# Mutating a minibinder against a Nonomuraea WXG100 protein

The target was the WXG100 family type VII secretion target from Nonomuraea.

Target sequence: MEMQGVTYSVSQINGLAGAMGELADRVQDVAGRYDTTSAATCTALSDDDYGRGYWQKNGPRLEAIGLGLRLLVQAAQREEGRLSLASFTYGQADPGH

Starting minibinder sequence: MSEKTTSEIVSEAVEQLREFLLGWEEIPPNAKGFSRRFREQIEEALALAEFIAEALEKERRAA

Computed backbone of the complex, before any changes:
């Protein structure tokens, strides 16, 4: 096995895993803030027919966004795990230590 | 059992966020302040989703 190919791939995979983990954490943070904003908006709009009409029309789309953000966090976390495992596996194949 | 790949989930999230912003309707005045907050949060989420998509593309090139 070429040292350049193995060493280069492990370093790249490890870097991508770190970046993916950071991105997952940032999406989780915005998803939490979004859920708080969504709940507060629903409450604020419940006082009159105009606000209730807006939520009836747009609420399902806004809730779907919230679900989509949670799915995005899970996808990024899963990919981080896959990359971390790949990096660990190739690191163990490194002879000499 | 899910059959969607990570790339498909991320691509769908990007599309969903972009489509929502293009069709954005102002929140009524009685919920003042939430309209900007929602927009900013969705824009932040879109930027993050696009960064994730870019990272996945780097993975595909490295493989």
């Amino acid at each position: 096995m070429e040292m350049q190919g193995v060493t280069y791939s492990v370093s790249q995979i490890n870097g991508l895993a770190g970046a993916m983990g950071e991105l997952a954490d940032r999406v989780q943070d915005v998803a939490g803030r979004y859920d708080t904003t969504s709940a507060a908006t629903c409450t604020a709009l419940s006082d009159d027919d105009y606000g209730r009409g807006y939520w009836q029309k747009n609420g399902p789309r806004l809730e779907a966004i919230g679900l989509g953000l949670r799915l995005l966090v899970q996808a990024a976390q899963r990919e981080e795990g896959r990359l971390s495992l790949a990096s660990f596996t190739y690191g163990q194949a490194d002879p000499g230590h | 059992m899910s059959e969607k790949t990570t790339s498909e989930i991320v691509s769908e999230a990007v599309e969903q966020l972009r489509e929502f912003l293009l069709g954005w309707e102002e929140i009524p005045p009685n919920a003042k302040g939430f309209s900007r907050r929602f927009r900013e949060q969705i824009e932040e989420a879109l930027a993050l989703a696009e960064f994730i998509a870019e990272a996945l593309e780097k993975e595909r090139r490295a493989a």

Every structure and binding outcome described here was computed rather than measured.

## Trial 1: T6→S, G23→A and A62→M

In the binder's first helix, T6 rested against target A75, and G23 only grazed target R61. Binder A62, near the end of the second helix, had no consistent contact.

The verdict on these mutations was improved predicted binding, and all three entered the running best. Binder S6 hydrogen-bonded to target R78 and E79, while binder M62 reached target Q12, I13 and L16. Binder A23 remained peripheral, though alanine generally stabilizes a helix better than glycine. New hydrogen bonds, a longer nonpolar side chain and a steadier helix could each have helped, but their effects were not separated.

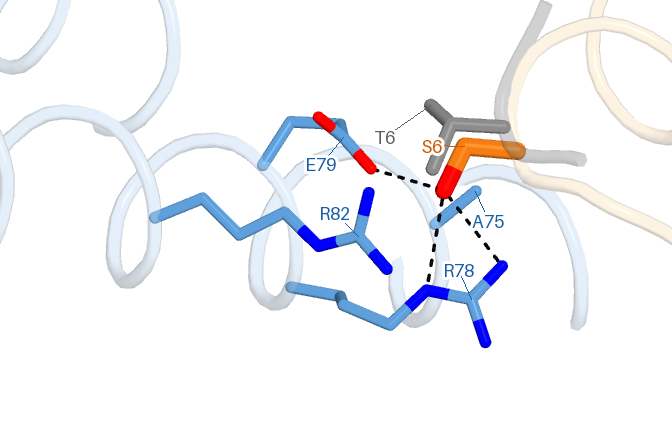
Binder T6→S beside target A75, R78, E79 and R82, with the old side chain gray, the new one orange and target residues blue. Each close-up shows one of several predicted models, with close polar atoms joined by dashes; a bond that most other predictions lack is treated as absent in the text.

## Trial 2: Q16→Y, F20→M and F34→Y

In the binder's first helix, Q16 hydrogen-bonded to the backbone of target A64 and touched target I65, while F20 lay against target R61, L62 and I65. In its second helix, F34 covered target A40, T41 and A44.

The model indicated impaired binding, so the running best stood. Binder Y16 lost the hydrogen bond, binder M20 no longer reached target L62, and binder Y34 added target T37. The missing bond and reduced nonpolar packing may have outweighed the gains, although no single mutation could be blamed.

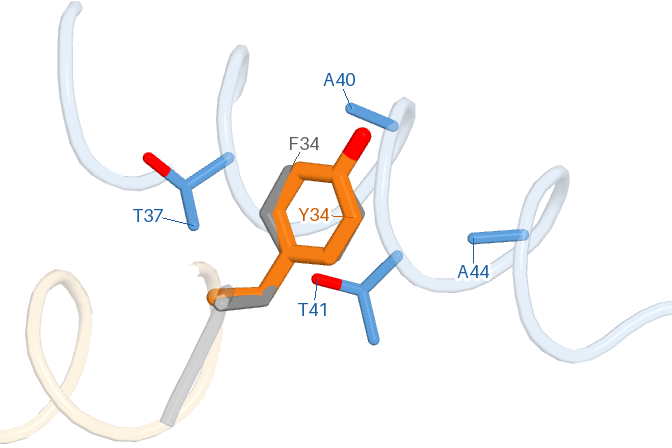
Binder F34→Y beside target T37, A40, T41 and A44.

## Trial 3: E59→M

Binder E59, late in the second helix, touched target L83 and sat near the similarly negative target E79.

For E59→M, predicted binding was about steady, and glutamate stayed. Methionine removed the like-charge pairing and contacted target L16, E79 and L83. That looked favorable, and the contacts did not explain the lack of benefit.

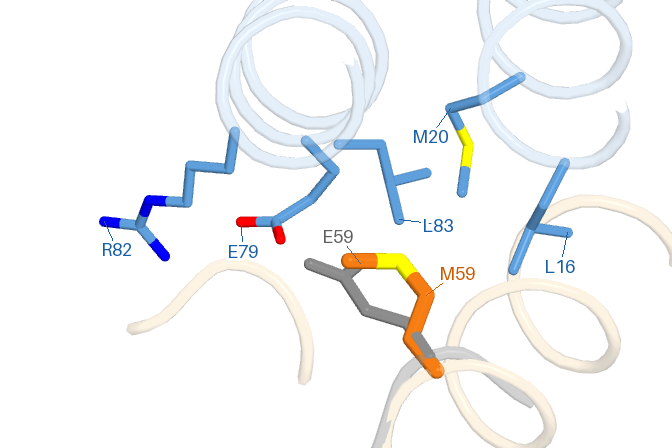
Binder E59→M beside target L16, M20, E79, R82 and L83.

## Trial 4: F34→E, Q41→D and E59→I

Along the binder's second helix, F34 covered target A40, T41 and A44, and Q41 hydrogen-bonded to target T37 and the backbone of target R33. Binder E59 touched target L83.

The computed verdict was reduced binding, and the set was dropped. Binder D41 formed a salt bridge with target R33 but lost glutamine's hydrogen bonds. Binder E34 lost target A44, while binder I59 kept target L83. Aspartate's shorter reach, or the charge placed on a largely nonpolar patch by position 34, may have been costly.

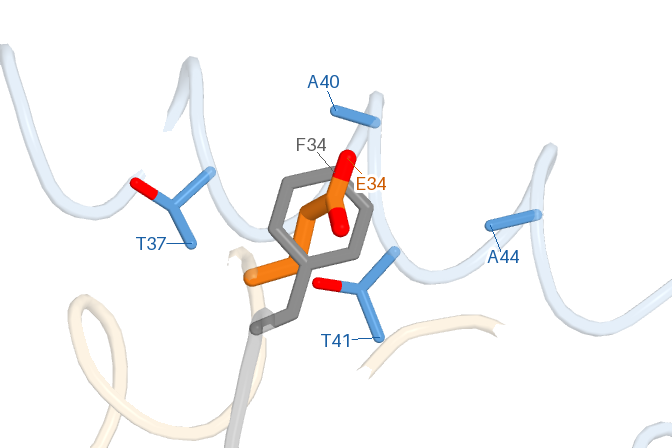
Binder F34→E beside target T37, A40, T41 and A44.

## Trial 5: R61→K

Binder R61, near the end of the second helix, made no lasting contact with the target.

The model showed essentially unaltered binding, and arginine was retained. Lysine only brushed target Y8. Exchanging positive side chains at the margin of the interface probably changed little.

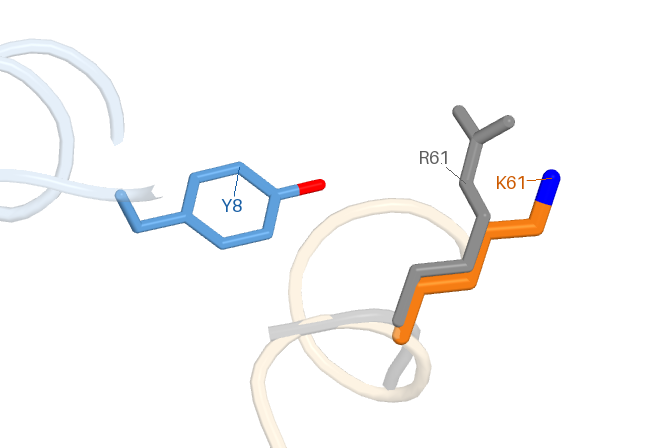
Binder R61→K beside target Y8.

## Trial 6: A23→L

Binder A23, in the first helix, made only glancing contact with target R61.

For A23→L, modelled binding held roughly level, so alanine stayed. Leucine likewise just skimmed target R61, suggesting that extra nonpolar bulk found little surface to cover there.

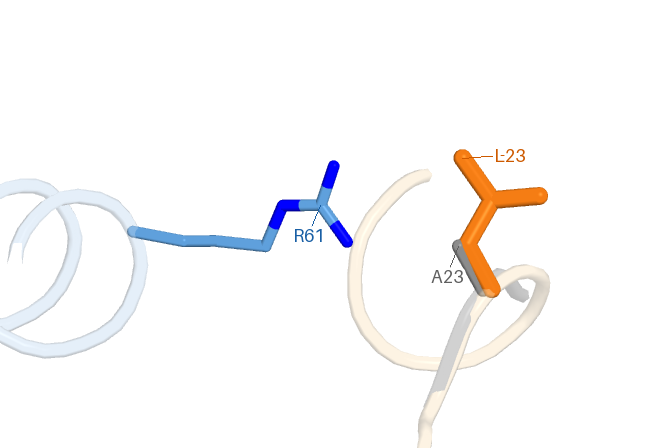
Binder A23→L beside target R61.

## Trial 7: L56→Y

Binder L56, in the second helix, nestled against target M20 and E79.

The verdict on L56→Y was greatly reduced predicted binding, and leucine was kept. No reliable bound arrangement emerged, so tyrosine's contacts could not be read. Its large, rigid ring may not have fitted the space that leucine occupied.

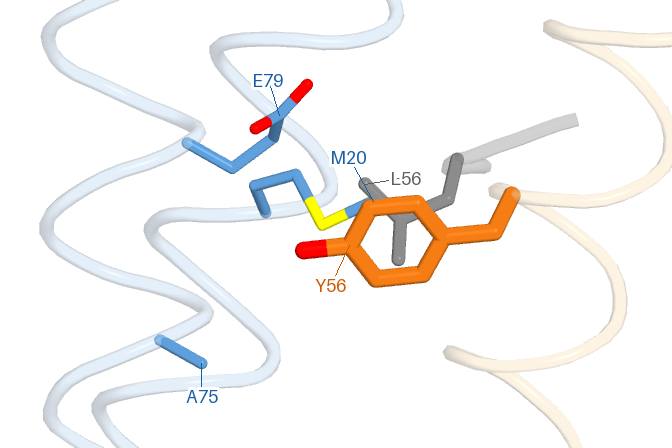
Binder L56→Y beside target M20, A75 and E79.

## Trial 8: F38→H

Binder F38, in the second helix, sat among target Y34, T37, S38, T41 and L62.

Model output for F38→H showed little change in binding, and phenylalanine remained. Histidine kept most of these neighbors, traded target T41 for W55 and hydrogen-bonded to target S38. A smaller, more polar aromatic ring apparently sufficed, perhaps because the hydrogen bond offset some lost hydrophobic burial.

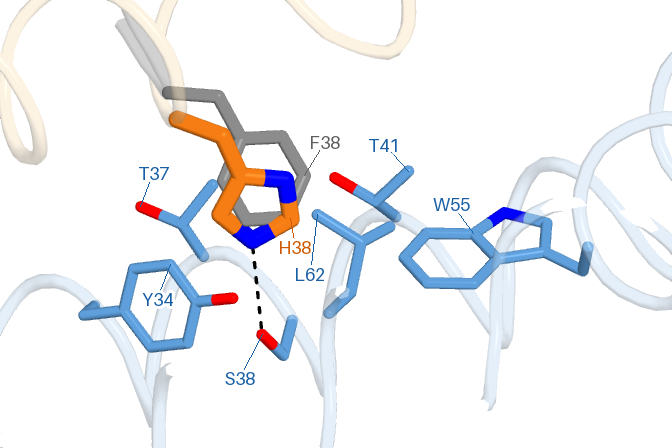
Binder F38→H beside target Y34, T37, S38, T41, W55 and L62.

## Trial 9: E25→D, E44→Q and F51→W

Binder E25, in the first helix, had no stable target contact. In the binder's second helix, E44 touched target V30 and formed a salt bridge with target R33, while F51 leaned on target L23.

For this trio, predicted binding was far lower, and none was kept. The complex was too uncertain to interpret. Glutamine lacks the charge needed for the salt bridge and tryptophan adds bulk, but aspartate could also have weakened the first helix, so the cause remained open.

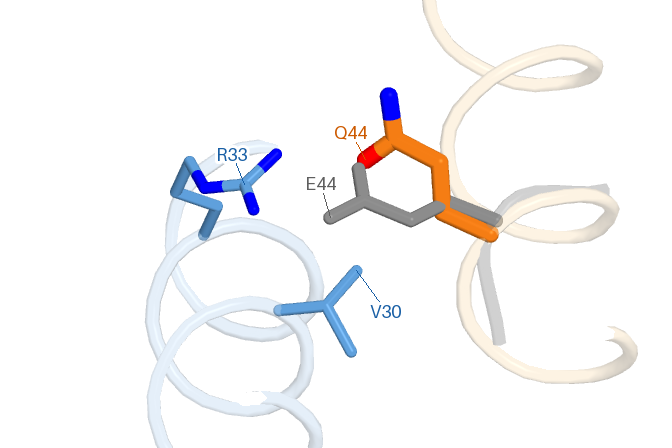
Binder E44→Q, overlaid on the earlier design's pose, beside target V30 and R33.

## Trial 10: P28→I

Binder P28, in the loop between the helices, lay against target Y50 and Y54.

The predicted verdict was sharply reduced binding, and proline stayed. The variant could not be placed reliably on the target. Proline restricts the backbone and sits well against aromatic rings, so isoleucine may have disturbed the loop's shape despite also being nonpolar.

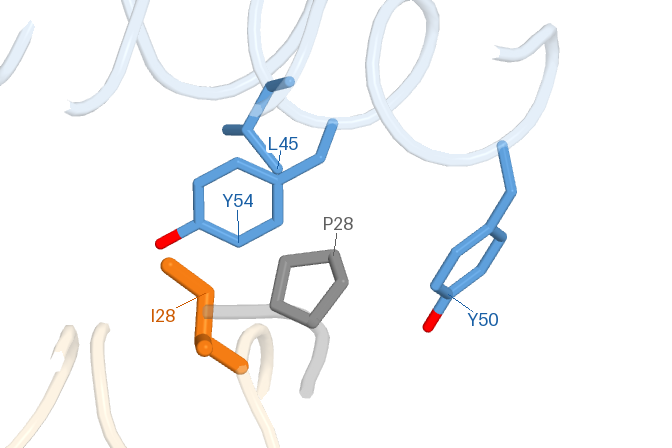
Binder P28→I, overlaid on the earlier design's pose, beside target L45, Y50 and Y54.

## Trial 11: S35→L

Binder S35, early in the second helix, had no regular partner on the target.

The model indicated improved binding, and S35→L joined the running best. Leucine reached target Y54 and L62. Nearby contacts shifted too: binder A31 gained target Y54, binder F38 gained target W55, and binder F34 left target A40 and T41 for L45. Leucine probably covered a hydrophobic patch that the small, polar serine had left unused. Because it was made alone, this mutation could be credited with the gain.

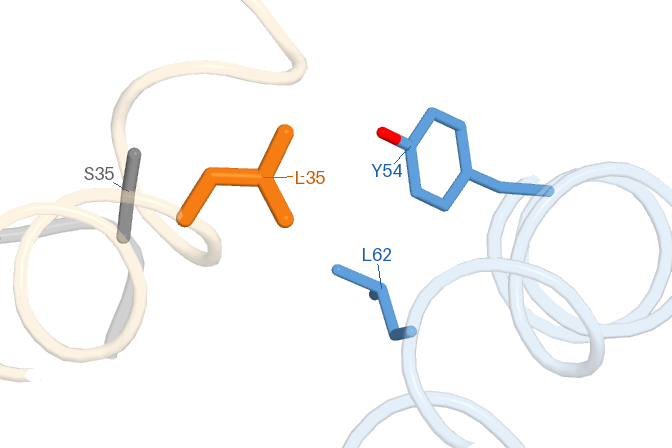
Binder S35→L beside target Y54 and L62.

## Trial 12: F51→R

Binder F51, in the second helix, rested on target L23.

For F51→R, computed binding was about steady, and phenylalanine was retained. Arginine also touched target L23. Its hydrocarbon stem may have substituted for the ring while its charged tip stayed in water.

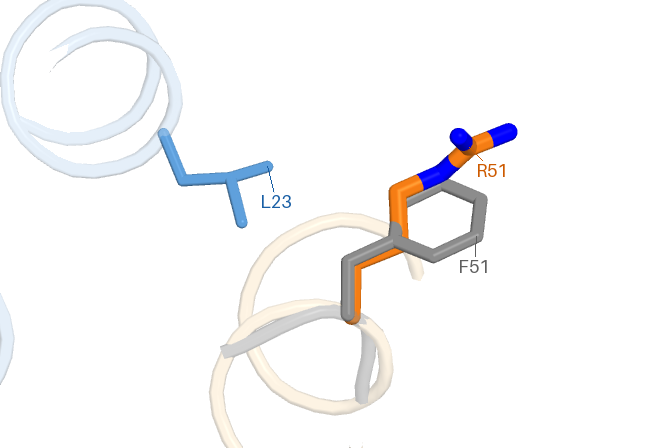
Binder F51→R beside target L23.

## Trial 13: I9→L, F38→S and E44→F

Binder I9, in the first helix, contacted target L71 and A75. In the binder's second helix, F38 filled the site lined by target Y34, T37, S38, T41, W55 and L62, and E44 paired with target R33.

The verdict was much weaker predicted binding, leaving the running best in place. No dependable complex emerged. Serine could have left the aromatic site largely empty, and phenylalanine at binder position 44 could not form a salt bridge, but none of the mutations was tested alone.

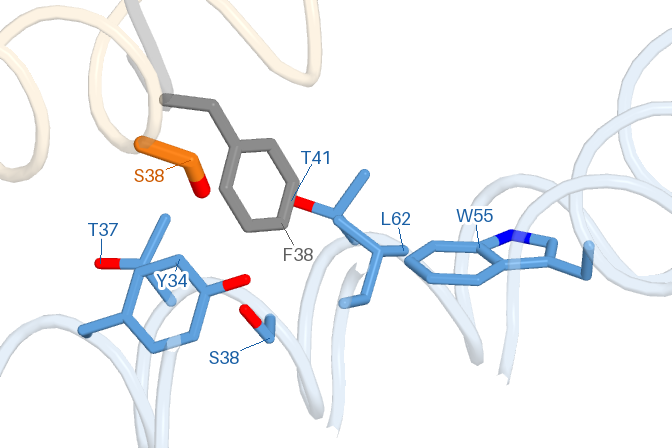
Binder F38→S beside target Y34, T37, S38, T41, W55 and L62.

## Trial 14: K58→A

Binder K58, late in the second helix, touched target L16.

The model gave nearly unaltered binding, and lysine stayed. Alanine still contacted target L16, suggesting that lysine's length and charge contributed little.

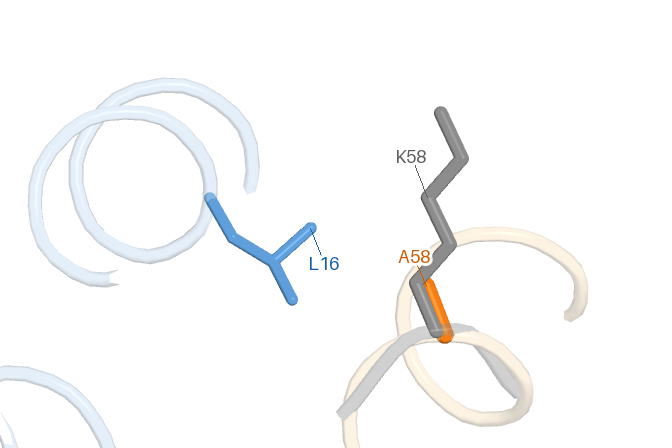
Binder K58→A beside target L16.

## Trial 15: L56→R

In the running best, binder L56 on the second helix lay against target E79.

For L56→R, predicted binding was far lower, and the mutation was discarded. Arginine formed a salt bridge with target E79 but also approached the positive target R82. Repulsion may have contributed, although uncharged tyrosine had also fared badly here. Both results fitted a site that preferred a compact nonpolar side chain, even when a salt bridge was available.

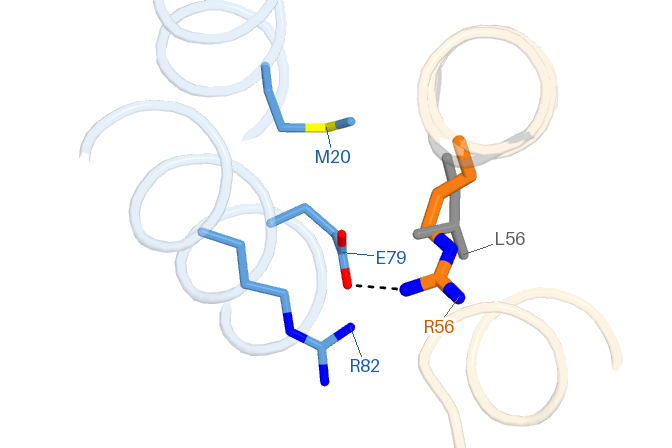
Binder L56→R beside target M20, E79 and R82.

## Trial 16: F38→Y, E44→W and M62→L

On the binder's second helix, F38 occupied the site around target Y34, W55 and L62. Binder E44 touched target V30 and paired with target R33, while binder M62 contacted target Y8, Q12 and L16.

The computed verdict was greatly reduced binding, and the running best stood. Without a trustworthy bound structure, the cause was uncertain. Tyrosine's hydroxyl might have crowded its site, tryptophan could not preserve the salt bridge, and leucine had less reach than methionine.

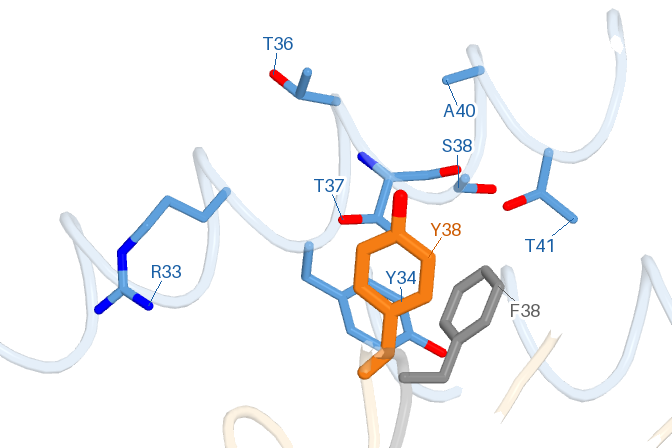
Binder F38→Y, overlaid on the earlier design's pose, beside target residues including Y34, T37, S38 and T41.

## The final design and what this target wants

The overall best design came from trial 11 and carried T6→S, G23→A, S35→L and A62→M. It had a confidently modelled interface and was predicted to bind far better than the start.

Final sequence: MSEKTSSEIVSEAVEQLREFLLAWEEIPPNAKGFLRRFREQIEEALALAEFIAEALEKERRMA

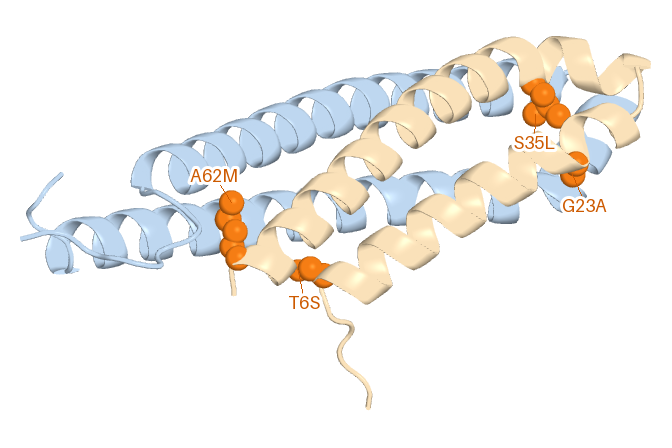
The final complex, with the target pale blue, the binder pale orange and side chains that differ from the start as orange spheres.

The predictions favored a long, mostly nonpolar face spanning both binder helices. Binder I9, V10, A13, L17 and F20 followed the target helix from L62 to A75, while binder I42, A45, L48 and I52 extended the packing toward target Y34, V27 and L23. The clearest gain came from leucine at binder position 35, against target Y54 and L62. Nearby, binder position 38 accepted either a phenylalanine or a histidine ring. Serine at binder position 6, alanine at 23 and methionine at 62 were favored as a group.

The predictions also favored keeping the hydrogen-bonding glutamines at binder positions 16 and 41, and binder E44 opposite target R33. Every variant lacking E44 fared far worse, though all three polar positions were changed only alongside others. Binder positions 23, 51, 58, 59 and 61 tolerated the single substitutions tried, without benefit.

The changes most clearly disfavored were replacing binder L56 with bulkier tyrosine or arginine, and replacing binder loop residue P28 with isoleucine. Serine or tyrosine at binder position 38 also warranted caution, though that evidence came only from combined mutations.